Biochemist: The target is RHTO0S09e04808g1_1 from Rhodotorula toruloides: MPFEVVSTSNAPSAVGPYSQAIKTDSLVFVSGCVPLVPETMKVVEGGIEEQTEQAFKNFQAVVEASGCKLTDVVKTTVFLQSLGDFAKVNAIYSRIFGEHKPARSCVEVAKLPLGVLFEIEGIAQLPK

The starting design is a 78-residue minibinder: GPDLESRIRGAFAYFLDNLGMEDETYDDLLAQGRARVVILRQEYDPARDRLIVEVRATLRDEDGEIIDETNMNLVVPN

A model of the two together, with the target as the first chain:
């Protein structure tokens, strides 16, 4: 089997030609998580802090459904509507990962889906 | 029910946004005969006492050609 499709109801359903994550023999590739509430499929109320928290909650759910922990995440890419939010985002990011420090890119983009302020994707290493 | 329809609207809004159609709505497209959502199956999730409803969403252009079609899993409280 070349790879495994990861699907969990604890994160927003895929709504296009993509999977929540793809799991290979050694790596898990997690699609960009936006700050949707999985149960309603609506953007969480609030600003950058609330959106960052919800998107991370979704990201963690997909990582866990893949058989990984956040400490298994080796790379993140953070997409921001505004780098002016970086300090707030970085504080939440640091709290969630704790002492674990994945490789990271953080960039400002022209537009994010649904007009959200924050999106995160990542790569995790399967335990073994 | 009203919970399922609300979840369809949220999911379909995101589907439309992925296609660059964020100014359209599910309700308007449904009324035009351009959106269709069919239930494929339902599964009970006993761990969280909720239903997982798999649907197929289809979007068509004004000429009736499929723009995109995808399967989605929606969560409905039991």
């Amino acid at each position: 089997m070349p790879f495994e499709v990861v699907s969990t109801s604890n994160a927003p359903s895929a709504v296009g030609p993509y999977s929540q994550a793809i799991k290979t023999d050694s790596l898990v590739f997690v699609s960009g998580c936006v700050p949707l509430v999985p149960e309603t499929m609506k953007v969480v109320e609030g600003g950058i802090e609330e959106q960052t928290e919800q998107a991370f909650k979704n990201f963690q759910a997909v990582v866990e459904a893949s058989g990984c922990k956040l400490t298994d995440v080796v790379k993140t890419t953070v997409f921001l509507q505004s780098l002016g939010d970086f300090a707030k985002v970085n504080a939440i990011y640091s709290r969630i990962f704790g002492e674990h420090k994945p490789a990271r890119s953080c960039v400002e983009v022209a537009k994010l889906p649904l007009g959200v302020l924050f999106e995160i994707e990542g790569i995790a290493q399967l335990p073994k | 029910g009203p919970d399922l329809e609300s979840r369809i609207r949220g999911a379909f809004a995101y589907f439309l946004d992925n296609l660059g159609m964020e100014d359209e709505t599910y309700d308007d497209l449904l009324a035009q005969g351009r959106a269709r959502v069919v239930i494929l199956r339902q599964e009970y999730d006993p761990a969280r006492d909720r239903l997982i409803v798999e649907v197929r969403a289809t979007l068509r252009d004004e000429d009736g050609e499929i723009i995109d079609e995808t399967n989605m899993n929606l969560v409905v409280p039991n």

How does it sit on the target?

Structural biologist: It has no reliable placement, so its contacts are unknown. All structures and effects on binding here are computed predictions, not measurements. Each variant is compared with its parent, the best design so far.

Biochemist: Consider p.Arg50Lys, on the binder's second strand. Does it raise, lower or preserve binding?

Structural biologist: Arg50 has no assignable partner, and predicted binding stays about the same. Exchanging one long, positive side chain for another leaves the placement unresolved. The starting design remains the parent.

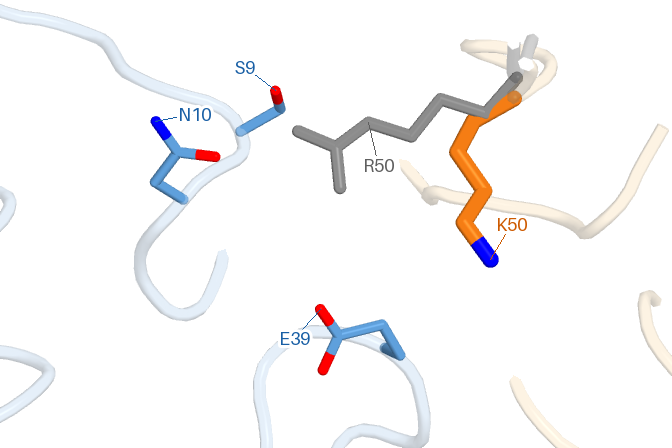
The change p.Arg50Lys, with the old side chain gray, the new one orange, and target Ser9, Asn10 and Glu39 blue. Only one of the repeated predictions is pictured each time, with dashes for its possible hydrogen bonds; the text goes by what most predictions agree on, which may be fewer bonds.

Biochemist: Does binding survive p.Asp17Ser, in the first helix?

Structural biologist: Asp17 likewise has no defined contacts. Predicted binding survives and improves. The binder now settles into place, with Ser17 against target Pro113 and Leu114, hydrogen bonding to the Leu114 backbone. A small, neutral hydroxyl probably suits this nonpolar spot better than a carboxylate, which is costly to strip of water. This becomes the parent.

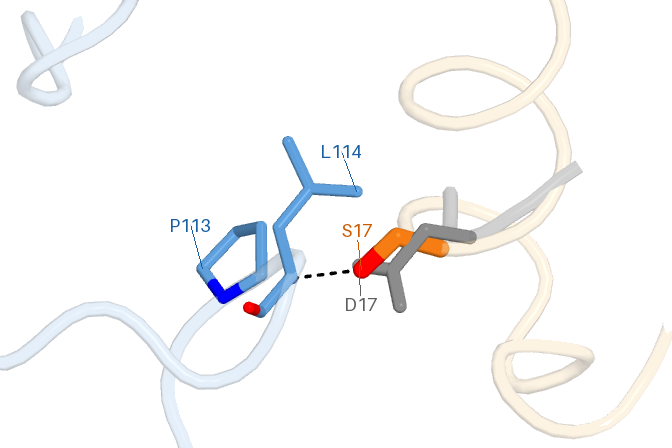
The change p.Asp17Ser, with target Pro113 and Leu114.

Biochemist: Could p.Tyr14Phe/p.Glu22Thr boost affinity?

Structural biologist: Tyr14, in the first helix, nestles among target Val15, Val34, Leu36, Pro113 and Leu114, while the binder's loop residue Glu22 forms a salt bridge with target Lys111. No, predicted binding falls sharply, and the binder loses its defined position. The tyrosine hydroxyl and the negative charge disappear together, so either loss could be responsible.

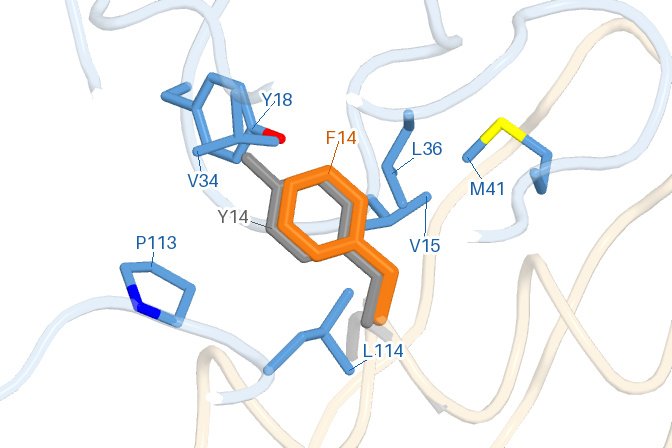
The change p.Tyr14Phe, with target residues including Val15, Val34, Leu36, Pro113 and Leu114.

Biochemist: Does p.Gly10Val impair binding?

Structural biologist: Gly10, in the same helix, just grazes target Thr40 and Met41. Yes, modelled binding is badly impaired, and no dependable arrangement remains. The helix may pass too close to the target here to accommodate a side chain.

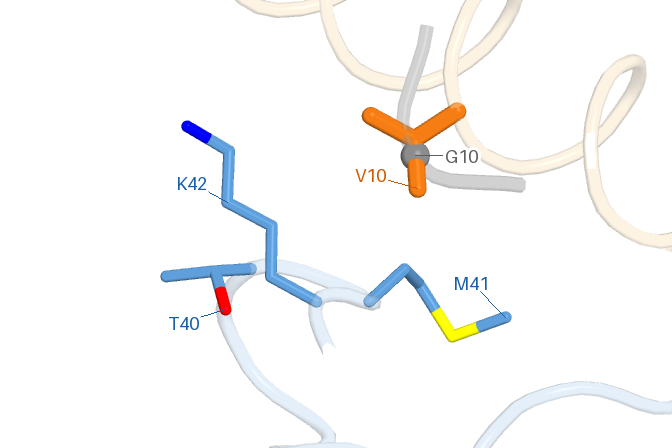
The change p.Gly10Val, with target Thr40, Met41 and Lys42.

Biochemist: True or false: p.Ala11Val would cost some binding.

Structural biologist: Ala11, next along the helix, rests against target Met41. True, much of the predicted binding is lost, and the placement becomes uncertain. Valine is still nonpolar, but its branched side chain probably needs too much room, and it favors helices less than alanine does.

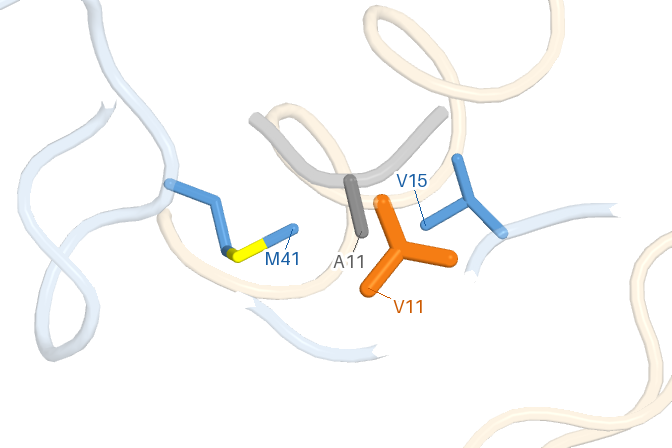
The p.Ala11Val variant laid onto the parent's pose, with target Val15 and Met41.

Biochemist: Consider p.Tyr14Asp/p.Phe15Tyr. Does binding rise, fall or hold?

Structural biologist: Tyr14 occupies the target's hydrophobic patch, and its helix neighbor Phe15 leans on target Val15. Predicted binding falls steeply, leaving no clear docking position. Putting a charge among valines and leucines is a plausible cause, although the added hydroxyl at binder position 15 may contribute.

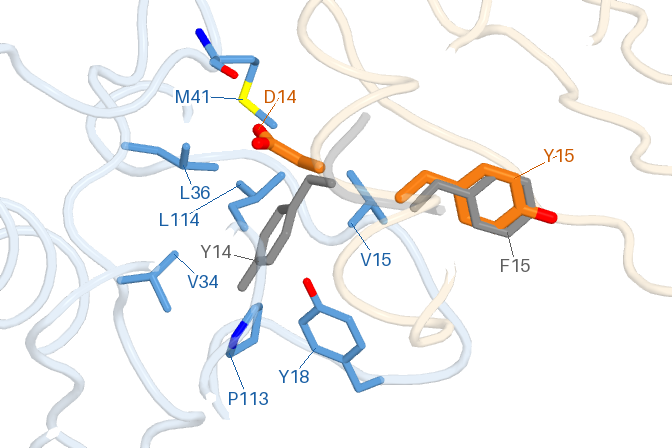
The p.Tyr14Asp/p.Phe15Tyr variant laid onto the parent's pose, with target residues including Val15, Val34, Leu36 and Leu114.

Biochemist: Does binding survive p.Ala11Asp intact?

Structural biologist: This again replaces the methyl group lying against target Met41. No, computed binding weakens greatly, and the binder cannot be placed reliably. Since a nonpolar and a charged replacement both fare badly, I suspect limited space, with burial of the charge a possible extra cost.

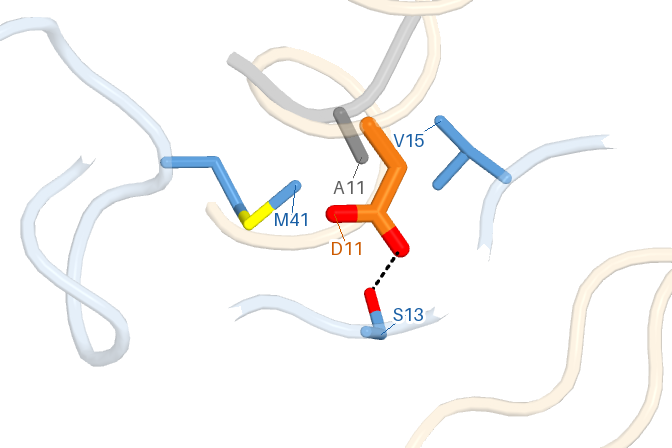
The change p.Ala11Asp, with target Ser13, Val15 and Met41.

Biochemist: Could p.Glu65Arg/p.Asp68Glu strengthen binding?

Structural biologist: Neither Glu65, in a binder loop, nor Asp68, on the third strand, has a consistent target partner. Yes, binding is predicted to improve. Arg65 still makes no lasting contact, and the longer Glu68 only brushes target Pro17, so the contacts do not explain the gain. Both changes pass into the new parent.

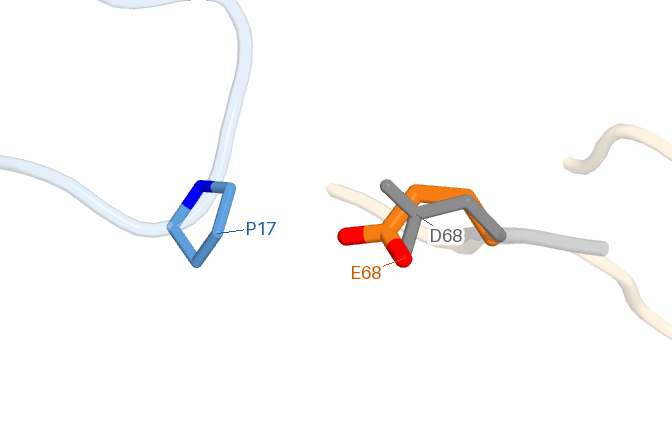
The change p.Asp68Glu, with target Pro17.

Biochemist: Does p.Ser6Ile impair binding?

Structural biologist: Ser6, early in the first helix, lightly touches target Lys42. Yes, predicted binding is impaired. Ile6 only skims target Thr40 and Lys42, so it may be leaving a greasy side chain exposed at a polar edge with little packing in return.

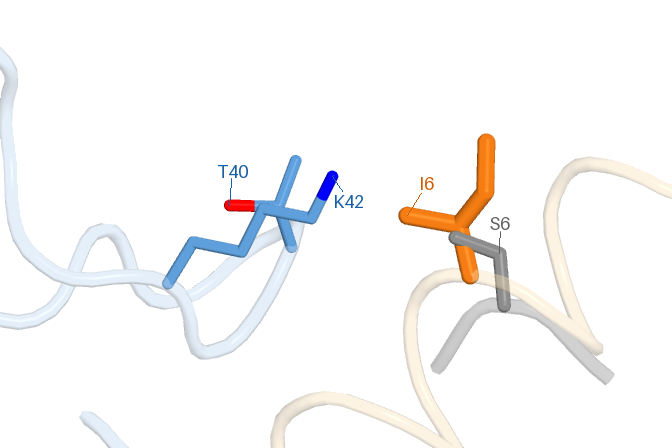
The change p.Ser6Ile, with target Thr40 and Lys42.

Biochemist: True or false: p.Ala13Leu/p.Tyr14Lys would cost the binder some affinity.

Structural biologist: On the helix, Ala13 hardly reaches target Leu114, while Tyr14 fills the nonpolar patch. True, the predicted loss is large, and no settled complex emerges. A charged lysine is probably a poor substitute for the aromatic ring, but its effect cannot be separated from the leucine's.

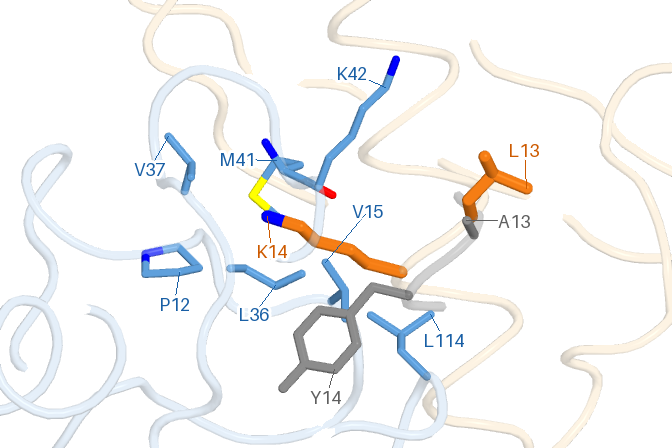
The p.Ala13Leu/p.Tyr14Lys variant laid onto the parent's pose, with target residues including Val15, Leu36, Met41 and Leu114.

Biochemist: Consider p.Gly10Leu/p.Tyr14Met. Does it raise, lower or preserve binding?

Structural biologist: Gly10 lies just within reach of target Thr40 and Met41, and Tyr14 spans the patch from target Val15 to Leu114. It lowers modelled binding drastically, and the orientation is no longer defined. Leucine may crowd the target, as valine seems to there, and methionine may not replace the ring's broad surface.

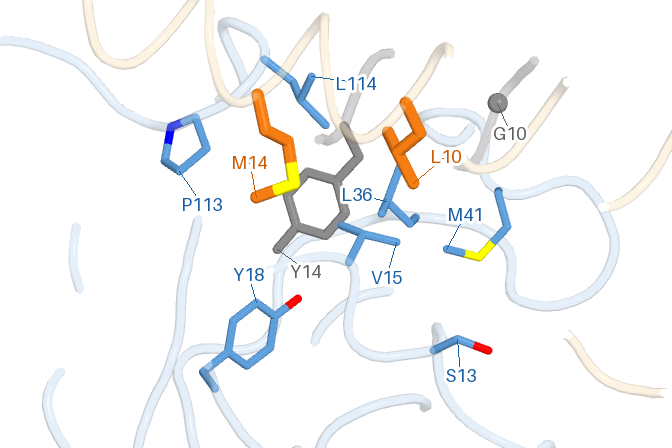
The changes p.Gly10Leu/p.Tyr14Met, with target residues including Val15, Leu36, Met41 and Leu114.

Biochemist: Does binding come through p.Ala11Phe/p.Met72Lys intact?

Structural biologist: Ala11 meets target Met41, and Met72, on the binder's third strand, lies against target Val15. No, predicted binding is far weaker, with no trustworthy placement. Phenylalanine probably overfills a tight site, while lysine brings charge to a nonpolar contact. Either might be enough.

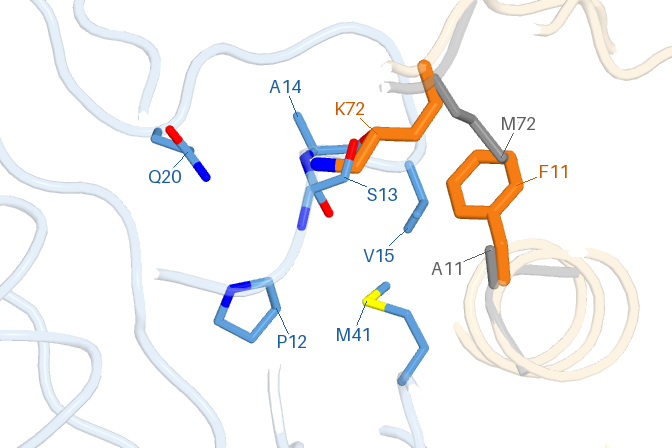
The p.Ala11Phe/p.Met72Lys variant laid onto the parent's pose, with target residues including Ala14, Val15 and Met41.

Biochemist: Could p.Ala13Glu/p.Asn71Asp boost affinity?

Structural biologist: Ala13 has a glancing contact with target Leu114, as does third-strand Asn71 with target Ala14. No, it is expected to reduce binding. Both new residues keep those marginal contacts, which offer no clear explanation. Extra negative charge beside nonpolar groups is one possibility.

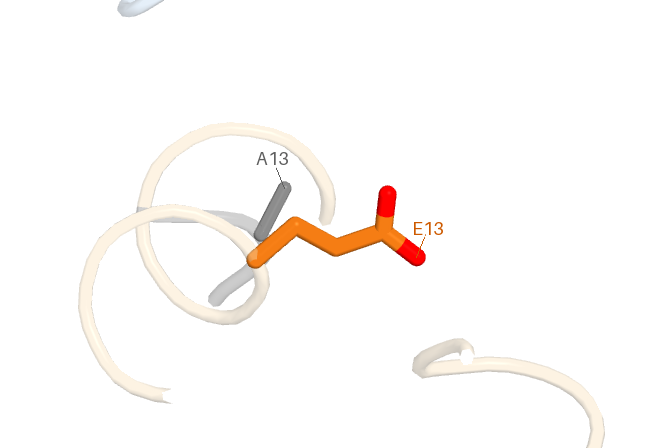
The change p.Ala13Glu, with no target residue close enough to be drawn.

Biochemist: Does p.Arg7Thr impair binding?

Structural biologist: Arg7, in the first helix, lies along target Glu39 and Thr40 and hydrogen bonds to the Glu39 backbone. No, predicted binding improves greatly. Thr7 keeps that backbone bond and fits against target Thr40 and Met41, while binder Ser6 gains a hydrogen bond to target Lys42. The compact side chain probably lets the helix seat more snugly on this loop. This is the new parent.

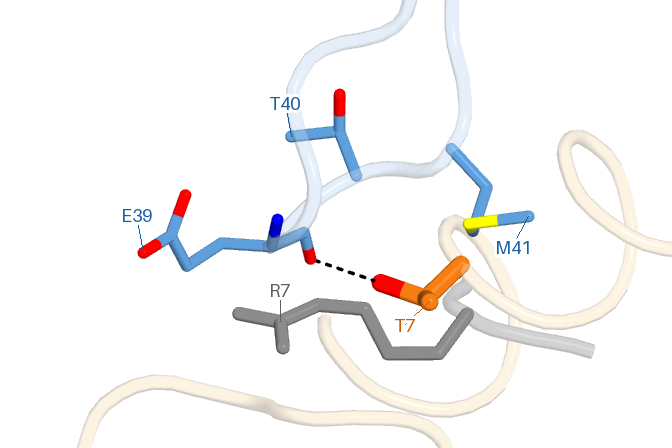
The change p.Arg7Thr, with target Glu39, Thr40 and Met41.

Biochemist: True or false: p.Val75Tyr would sacrifice some binding.

Structural biologist: Val75, on the third strand, sits against target Ser9 and Glu39. True, computed binding declines. Tyr75 keeps only Ser9. Binder Arg48 gains a hydrogen bond to that serine, and binder Pro77 meets target Glu39. However, binder Arg50 loses its salt bridge to Glu39, and binder Thr7 and Thr70 come away from target Met41 and Val15, respectively. The large ring seems to shift the wider interface.

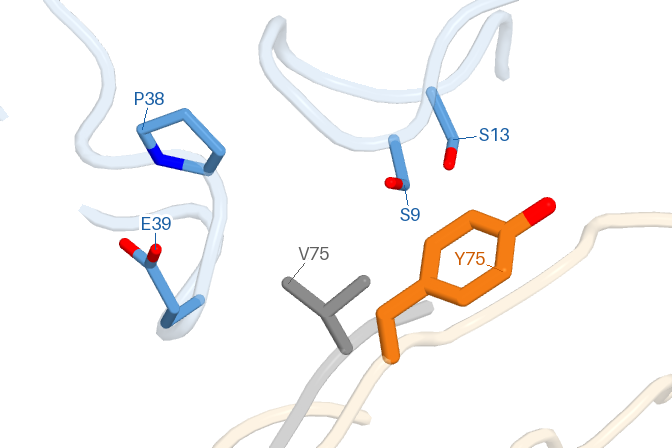
The change p.Val75Tyr, with target Ser9, Ser13, Pro38 and Glu39.

Biochemist: Consider p.Ser17Phe. Does binding rise, fall or stay level?

Structural biologist: In this parent, Ser17 touches target Leu114 and hydrogen bonds to its backbone. Predicted binding falls a long way. Phe17 contacts target Pro113 and Leu114, but the bond is gone. Binder Thr7 and Pro77 gain packing with target Glu39, yet binder Arg50 loses its salt bridge, and binder Thr7 and Tyr14 part from target Met41 and Pro113, respectively. Taken with the original aspartate, this suggests a site for a small, neutral hydrogen bond donor.

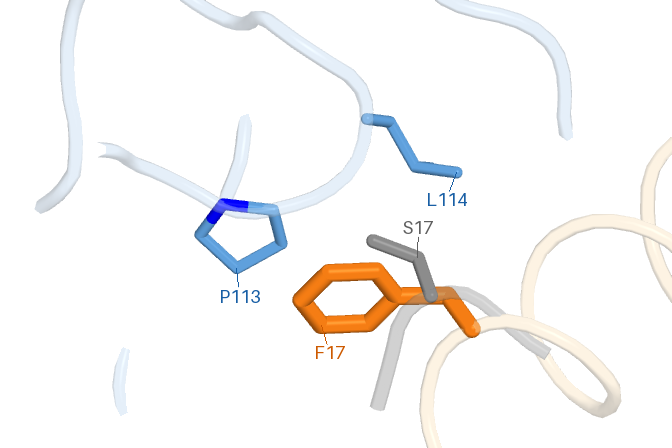
The change p.Ser17Phe, with target Pro113 and Leu114.

Biochemist: Does binding survive p.Gly10Lys intact?

Structural biologist: Gly10 now makes faint contact with target Thr40, Met41 and Lys42. No, modelled binding weakens severely, and the binder has no definite seat. Even a flexible side chain seems too big here, and repulsion from target Lys42 could add to the cost.

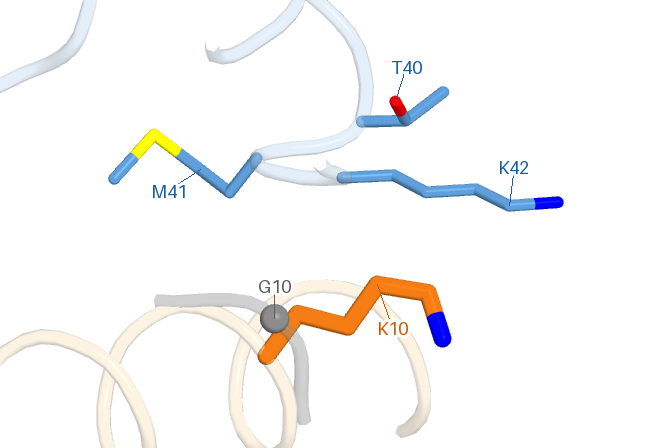
The change p.Gly10Lys, with target Thr40, Met41 and Lys42.

Biochemist: Could p.Thr7Tyr tighten binding?

Structural biologist: Thr7 hydrogen bonds to the backbone of target Glu39 and rests on Thr40 and Met41. No, a large reduction is predicted. Tyr7 lies against those same residues but bonds to the backbone of target Pro38 instead. Binder Pro77 picks up target Glu39, while binder Ser6 loses its bond to target Lys42. As with arginine, bulk probably keeps the helix from seating well.

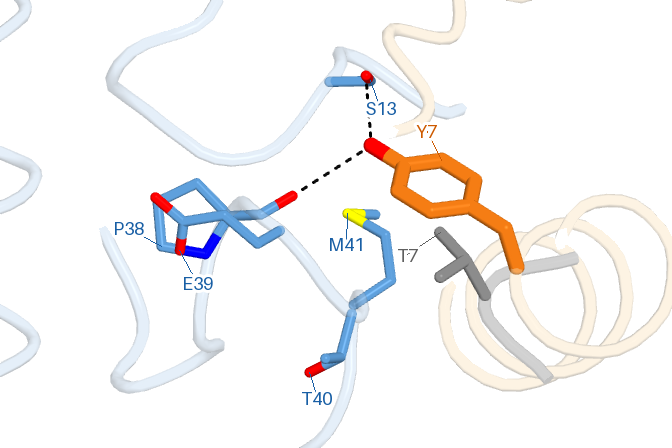
The change p.Thr7Tyr, with target Ser13, Pro38, Glu39, Thr40 and Met41.

Biochemist: Does p.Phe15Met/p.Arg48Thr impair binding?

Structural biologist: Phe15 presses on target Val15, and Arg48, in a binder loop, hydrogen bonds to target Asn10. No, predicted binding improves. Met15 keeps the valine contact, Thr48 has no regular partner, and binder Arg50 gains a hydrogen bond to the backbone of target Ser9. Methionine may fit more easily, or removing a nearby arginine may free Arg50, but neither change can be credited alone. Both are carried forward.

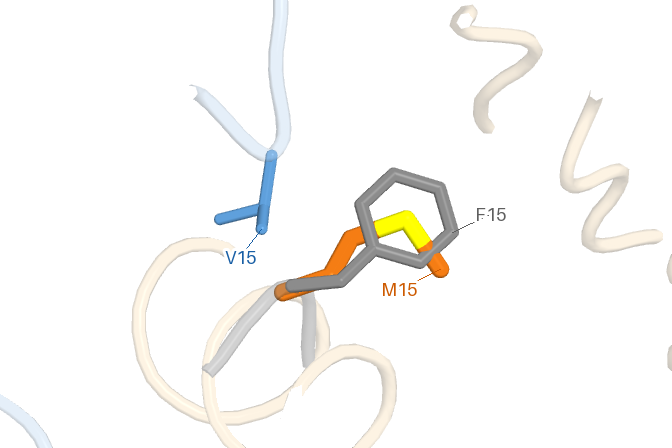
The change p.Phe15Met, with target Val15.

Biochemist: Which design is best overall?

Structural biologist: That variant, which carries p.Arg7Thr/p.Phe15Met/p.Asp17Ser/p.Arg48Thr/p.Glu65Arg/p.Asp68Glu. It has a confidently modelled interface and is predicted to bind far better than the start. Its sequence is: GPDLESTIRGAFAYMLSNLGMEDETYDDLLAQGRARVVILRQEYDPATDRLIVEVRATLRDEDGRIIEETNMNLVVPN

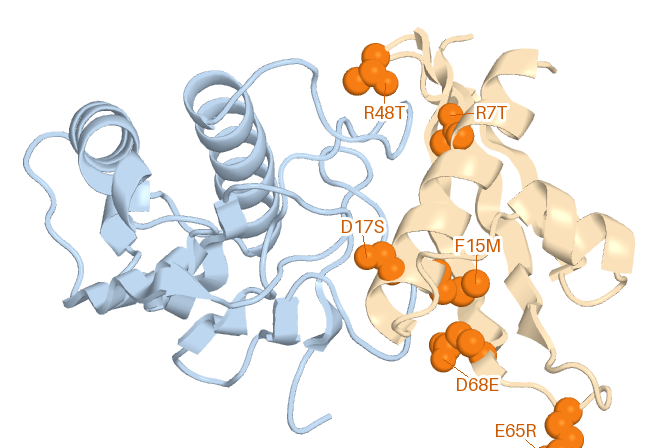
The whole final complex, with the target pale blue, the binder pale orange, and side chains that differ from the start as orange spheres.

Biochemist: What does this target want from a binder?

Structural biologist: The predictions favor a helix fitted closely against the target's loops, with support from the strands. Binder Tyr14 covers the hydrophobic patch of target Val15, Val34, Leu36, Pro113 and Leu114. Every variant replacing it fares much worse, though each also carries another change. Binder Met15, Thr70 and Met72 gather around target Val15, which suggests keeping those positions uncharged.

Polar contacts surround that core. Binder Glu22 pairs with target Lys111, and binder Arg50 pairs with target Glu39 while hydrogen bonding to target Ser9 and Asn10. Binder Thr70 and Asn73 hydrogen bond to target Gly16 and Ser13, respectively. No variant isolates what these contacts are worth.

The clearest predicted preference is for small residues along the binder's helix: glycine at 10 and alanine at 11 where space looks tight, threonine at 7 and serine at 17 to bond with the target's backbone, and serine over isoleucine at 6. The predictions argue against enlarging positions 10 and 11, placing aromatic rings at 7, 17 or 75, and bringing charge onto the nonpolar contacts.